Student: The target is a bacterial DUF5615 domain-containing protein, with this sequence: MSIKFLLDENIPYALIDLLESRGFTVMHLKRIGKGGIRNGEVYEFAEKNKMWIITRDADFQNIKKFNTYNVAGIILIKLTLTKTDYLLKSLKRFLDKYNDKLSEKRLIIVEDYVVRVY

The starting minibinder is: QYLGVEFNDDIQAEVKLEEEGDELTLTLILRSPNAKLVLQRISVAINVMIDIFANELGISKEEVLKKIKKMKRETRIEDGNLIIEIEIVVNIQ

Modelled complex:
Amino acid sequence: MSIKFLLDENIPYALIDLLESRGFTVMHLKRIGKGGIRNGEVYEFAEKNKMWIITRDADFQNIKKFNTYNVAGIILIKLTLTKTDYLLKSLKRFLDKYNDKLSEKRLIIVEDYVVRVY
Amino acid sequence: QYLGVEFNDDIQAEVKLEEEGDELTLTLILRSPNAKLVLQRISVAINVMIDIFANELGISKEEVLKKIKKMKRETRIEDGNLIIEIEIVVNIQ
């Protein structure tokens, strides 16, 4: 079964191409007409569809809230630079090195030098 | 409970979180043949450890800093690798 990603509205569309090139199924909230929905609604949509959430919103790092929802997982982007090119480079590195972390429900925080996994 | 810390650089990291009584202890061990790189990442490592405590306790980083009971750092060389072991103990209460 292919891993499914739900991209929060603030995630650049270029990440869709990267993820699809790696064999993943990808939805982007803005493309499906759900831009601007509340974080609880993002959790609910991801839970219903068994998706990994990719977001920059720090609200999603709350471990107790993460444990409340039966989502596939969360990748929180906490990079200091907002440029799309840097995000793509960081995510490529993550996918190349840490693909096995996607096999179980995890909260993953991607920072400039470090990846934290819960 | 799983807890993982992975550096992007040529640094191997091991992390252990232990709860004993009213204390929570986090140990982070960094290993690399590139001593300069490891030394450059000490502040990153400490900030990561503080963030982990904040997440585990559900409190702010500022509150974690007030709860620090001990902080130790040890440095050694083994087989051409620089090893830095950082231990931070916080009060849970």

Tutor: Every structure and every effect on binding described here comes from computation rather than experiment.

Student: What does the swap E6L do in the binder's first strand?

Tutor: E6 rests against target Y98 and forms a backbone hydrogen bond with target V115. The variant ranks far worse and has no reliable pose. Leucine has the same backbone groups, so the polar side chain probably matters.

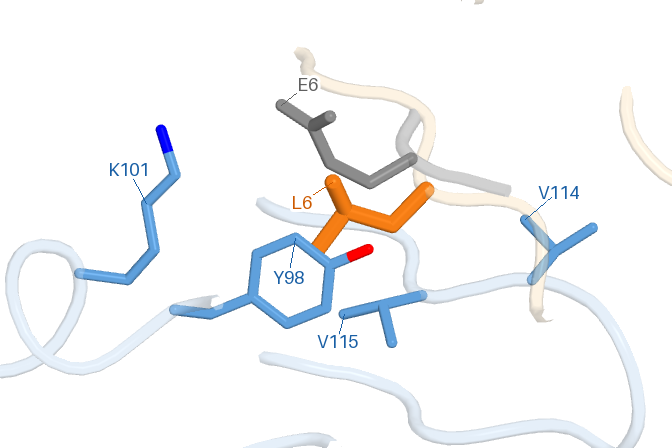
E6L laid onto the parent's pose near Y98, K101 and V115, with the old side chain gray, the new one orange and target residues blue. Dashes in these pictures mark polar contacts in a single prediction; some don't hold up in repeat predictions, and the text doesn't count them.

Student: What about N8L, in the following loop?

Tutor: N8 touches target R93 and Y113 and hydrogen-bonds to the backbones of D112 and Y113. The ranking is essentially unchanged, so the parent stays. Leucine loses the D112 bond but reaches target Y98 and V115, perhaps an even trade.

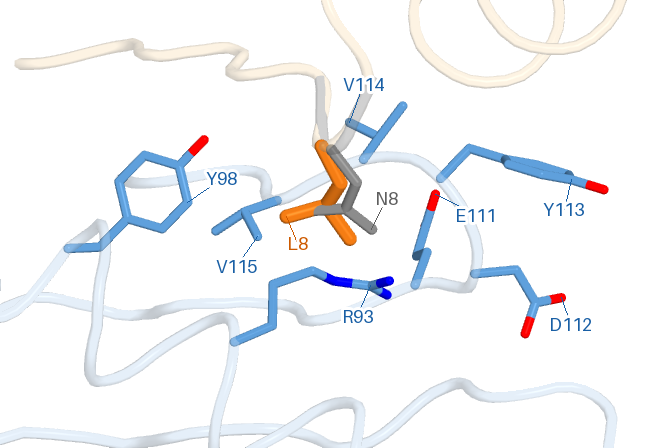
N8L among target R93, Y98, D112, Y113 and V115.

Student: And G4E together with D9E?

Tutor: Strand residue G4 pairs with the backbone of target V117, while loop residue D9 grazes target Y113. Predicted affinity is higher, and this variant becomes the parent. E4 keeps the pairing and adds a salt bridge to target K101, while E9 still only grazes Y113. Binder D51 also gains a salt bridge to target K78. These charge pairs plausibly help, though neither swap is tested alone.

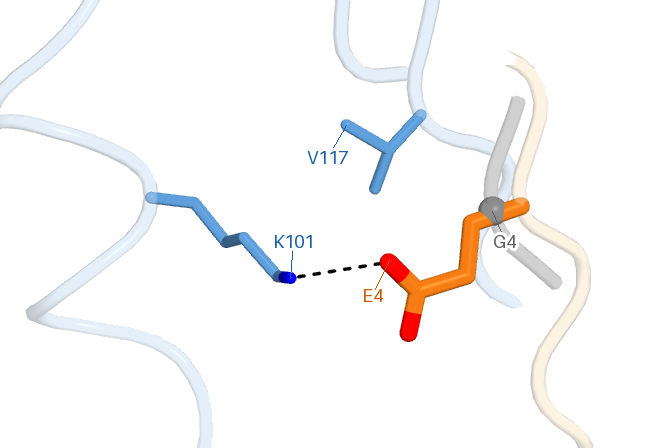
G4E beside target K101 and V117.

Student: How does N8S with I52V fare?

Tutor: N8 has its contacts with target R93, D112 and Y113, and helix residue I52 now leans on target R116. The pair underperforms in silico. S8 hydrogen-bonds only to Y113, and V52 hardly reaches R116 or Y118. Both side chains are shorter, so lost packing at either could be responsible.

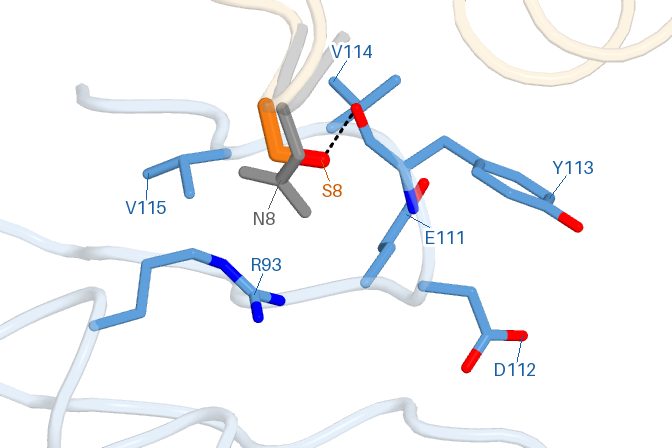
N8S near target R93, D112 and Y113.

Student: Suppose N8M is combined with R41V?

Tutor: N8 and helix residue R41 both lie against target Y113. This variant ranks far worse, and no trustworthy pose emerges. Changing two neighbors of that ring may disrupt its seating, but I cannot divide the blame.

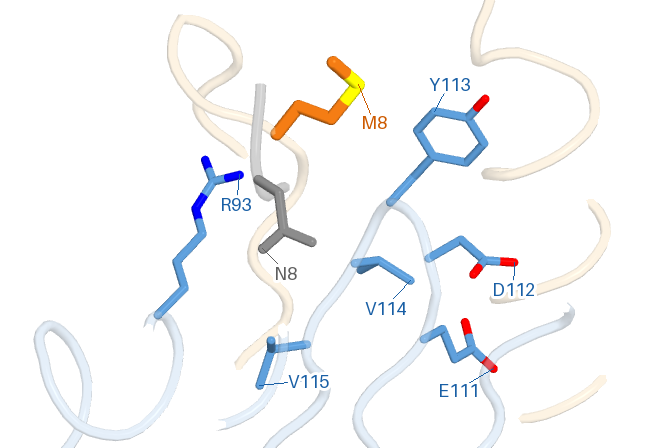
N8M near target R93, D112 and Y113.

Student: What does N8L do in the parent carrying E4 and E9?

Tutor: N8 still touches target R93 and bonds to D112 and Y113. Predicted affinity is about level, and the swap is not kept. L8 holds its backbone bond to Y113 and packs against that ring and target Y98, which may offset the lost contacts.

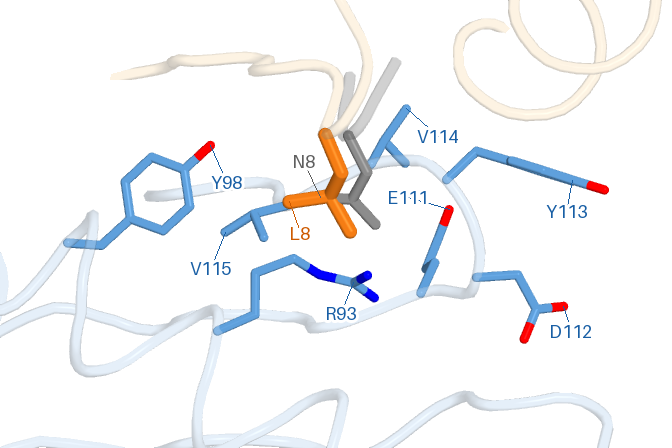
N8L with target R93, Y98, D112 and Y113.

Student: What about L3A, near the binder's N terminus?

Tutor: Loop residue L3 sits against target Y118. The swap is predicted to weaken binding greatly. A3 still meets Y118, but binder Y2 loses its contacts with target K101, R106 and V117. A methyl group may offer the ring too little nonpolar surface.

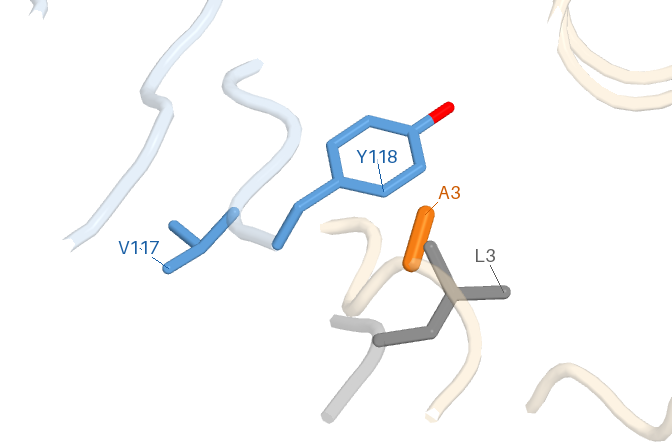
L3A beside target V117 and Y118.

Student: And E9F?

Tutor: E9 only brushes target Y113. Predicted affinity is much lower, with no dependable pose. So light a contact does not explain that, though this loop may favor an acidic residue over a bulky nonpolar one.

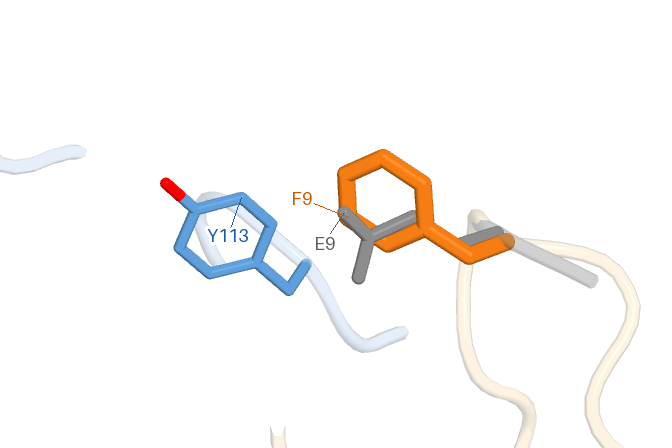
E9F next to target Y113.

Student: What happens with F7Y?

Tutor: F7, in the binder's strand, presses on target V114. The variant underperforms badly in silico. Y7 touches V114 too, so the contacts do not reveal why. Possibly the added hydroxyl enters a nonpolar space without a hydrogen-bonding partner.

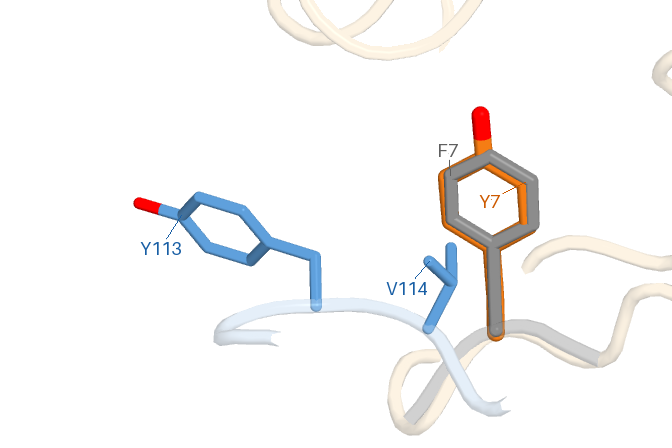
F7Y near target Y113 and V114.

Student: How about E56Y, on the binder's helix?

Tutor: E56 just skims target I63 and Y118. This variant ranks better and takes over as parent. Y56 makes only faint contact with I63, so new packing hardly accounts for the gain. Removing a charge beside nonpolar surface might contribute.

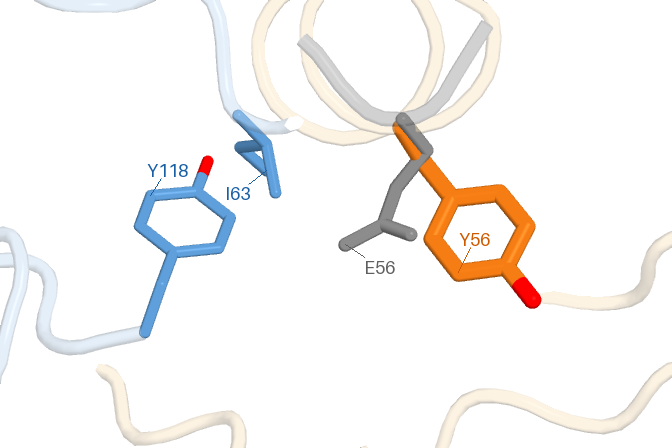
E56Y near target I63 and Y118.

Student: What comes of E9R with I52Y?

Tutor: In this parent, E9 rests on target Y113, and I52 on target R116 and Y118. Together the swaps rank far worse and leave the pose uncertain. Reversing the loop's charge or crowding the helix face could each be the cause.

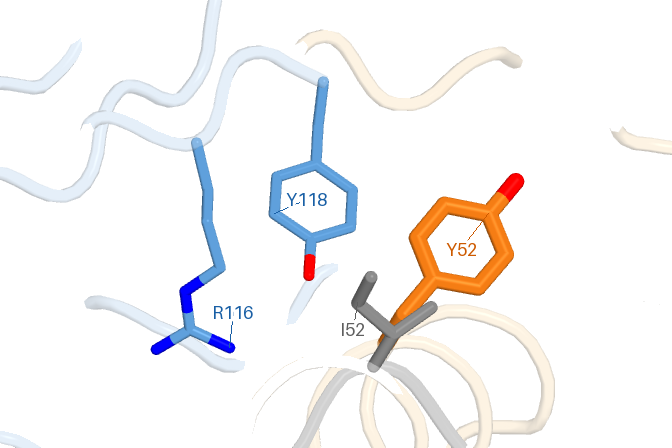
I52Y beside target R116 and Y118.

Student: And L3Y with E4L?

Tutor: L3 contacts target Y118, while E4 bridges to target K101 and pairs with V117. Predicted affinity is far lower. Y3 still meets Y118, and L4 keeps the pairing and packs on V117, but the salt bridge is gone. Binder V48 and I52 also lose touch with target V114 and R116, respectively. The missing charge, the larger ring or both may be costly.

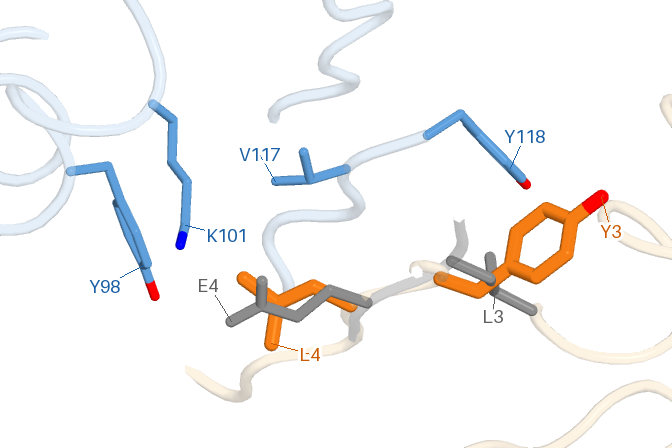
L3Y and E4L near target K101, V117 and Y118.

Student: What does L3V do?

Tutor: It again replaces the leucine against target Y118. Valine outperforms it in silico, giving a new parent. V3 keeps the Y118 contact, and binder Y2 loses the same contacts as with L3A, so that loss alone cannot explain alanine's result. A compact, branched side chain may fit best, and valine also favors the extended backbone shape of the adjoining strand.

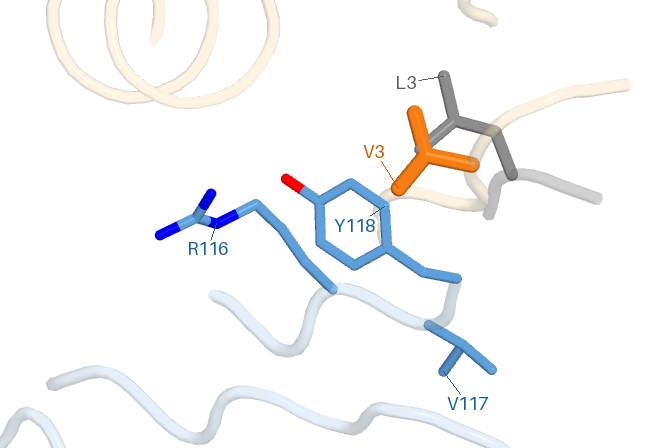
L3V beside target R116, V117 and Y118.

Student: What about D51S, in the helix?

Tutor: D51 forms salt bridges with target K78 and R116, although it also lies near the like-charged E111. The swap is predicted to weaken binding. S51 scarcely reaches R116 or Y118, and binder Y2 regaining target R106 and V117 does not compensate. The two bridges apparently outweigh any repulsion.

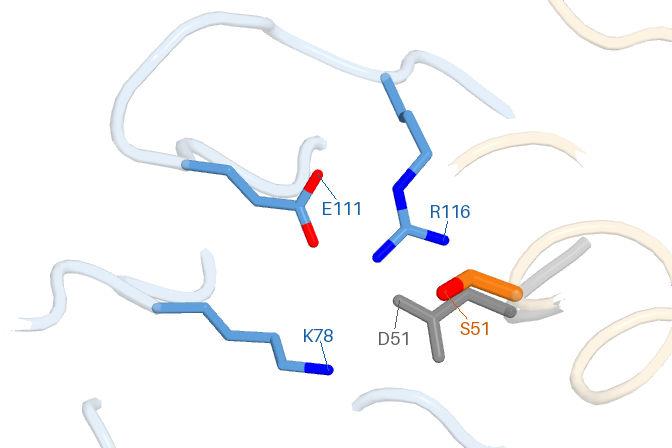
D51S among target K78, E111 and R116.

Student: How does N8L behave now that V3 and Y56 are present?

Tutor: N8 retains its contacts with target R93, D112 and Y113. Once more the variant ranks about the same, and asparagine stays. L8 lies against target Y98 and Y113 with its backbone bond intact, again suggesting that packing can stand in for a polar contact.

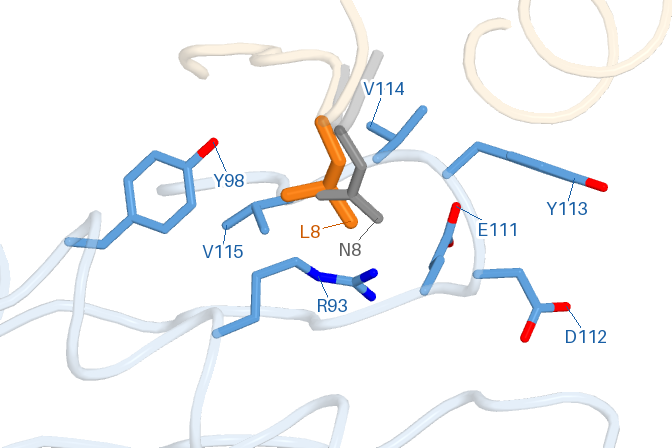
N8L near target R93, Y98, D112 and Y113.

Student: And R41K?

Tutor: R41 lies against target Y113 from the helix. With lysine, predicted affinity is much lower. K41 keeps both the charge and the contact, so neither explains the drop. Arginine's flat guanidinium group may suit the ring better than lysine's amine.

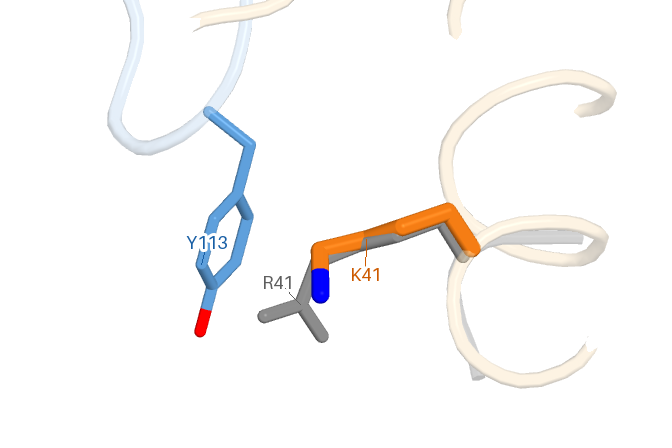
R41K beside target Y113.

Student: Which design is best overall?

Tutor: The one carrying L3V, G4E, D9E and E56Y. It ranks far better than the start and has a confidently predicted interface. Its sequence is: QYVEVEFNEDIQAEVKLEEEGDELTLTLILRSPNAKLVLQRISVAINVMIDIFANYLGISKEEVLKKIKKMKRETRIEDGNLIIEIEIVVNIQ

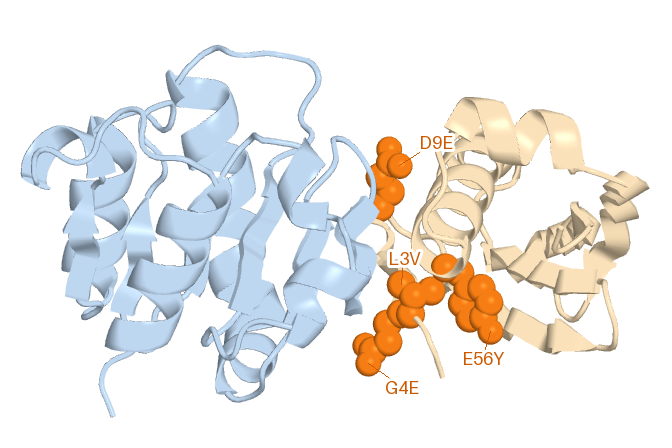
The final complex, with the target pale blue, the binder pale orange and side chains that differ from the start as orange spheres.

Student: So what does this target want from a binder?

Tutor: The predictions favor a binder that pairs its backbone with target Y113, V115 and V117, through positions 8, 6 and 4. Along that stretch they favor valine at 3 against target Y118, glutamate at 4 near K101, glutamate at 6 against Y98, and phenylalanine at 7 on V114. Position 8 accepts asparagine or leucine, and position 9 does well with glutamate.

On the helix, they favor arginine at 41 against target Y113, aspartate at 51 between K78 and R116, and tyrosine over glutamate at 56. Binder V44, V48 and N55 also contact the target, but are never varied.

They disfavor alanine at 3, leucine at 6, tyrosine at 7, phenylalanine at 9, lysine at 41 and serine at 51. Replacing I52 also looks risky, though that evidence comes only from paired swaps.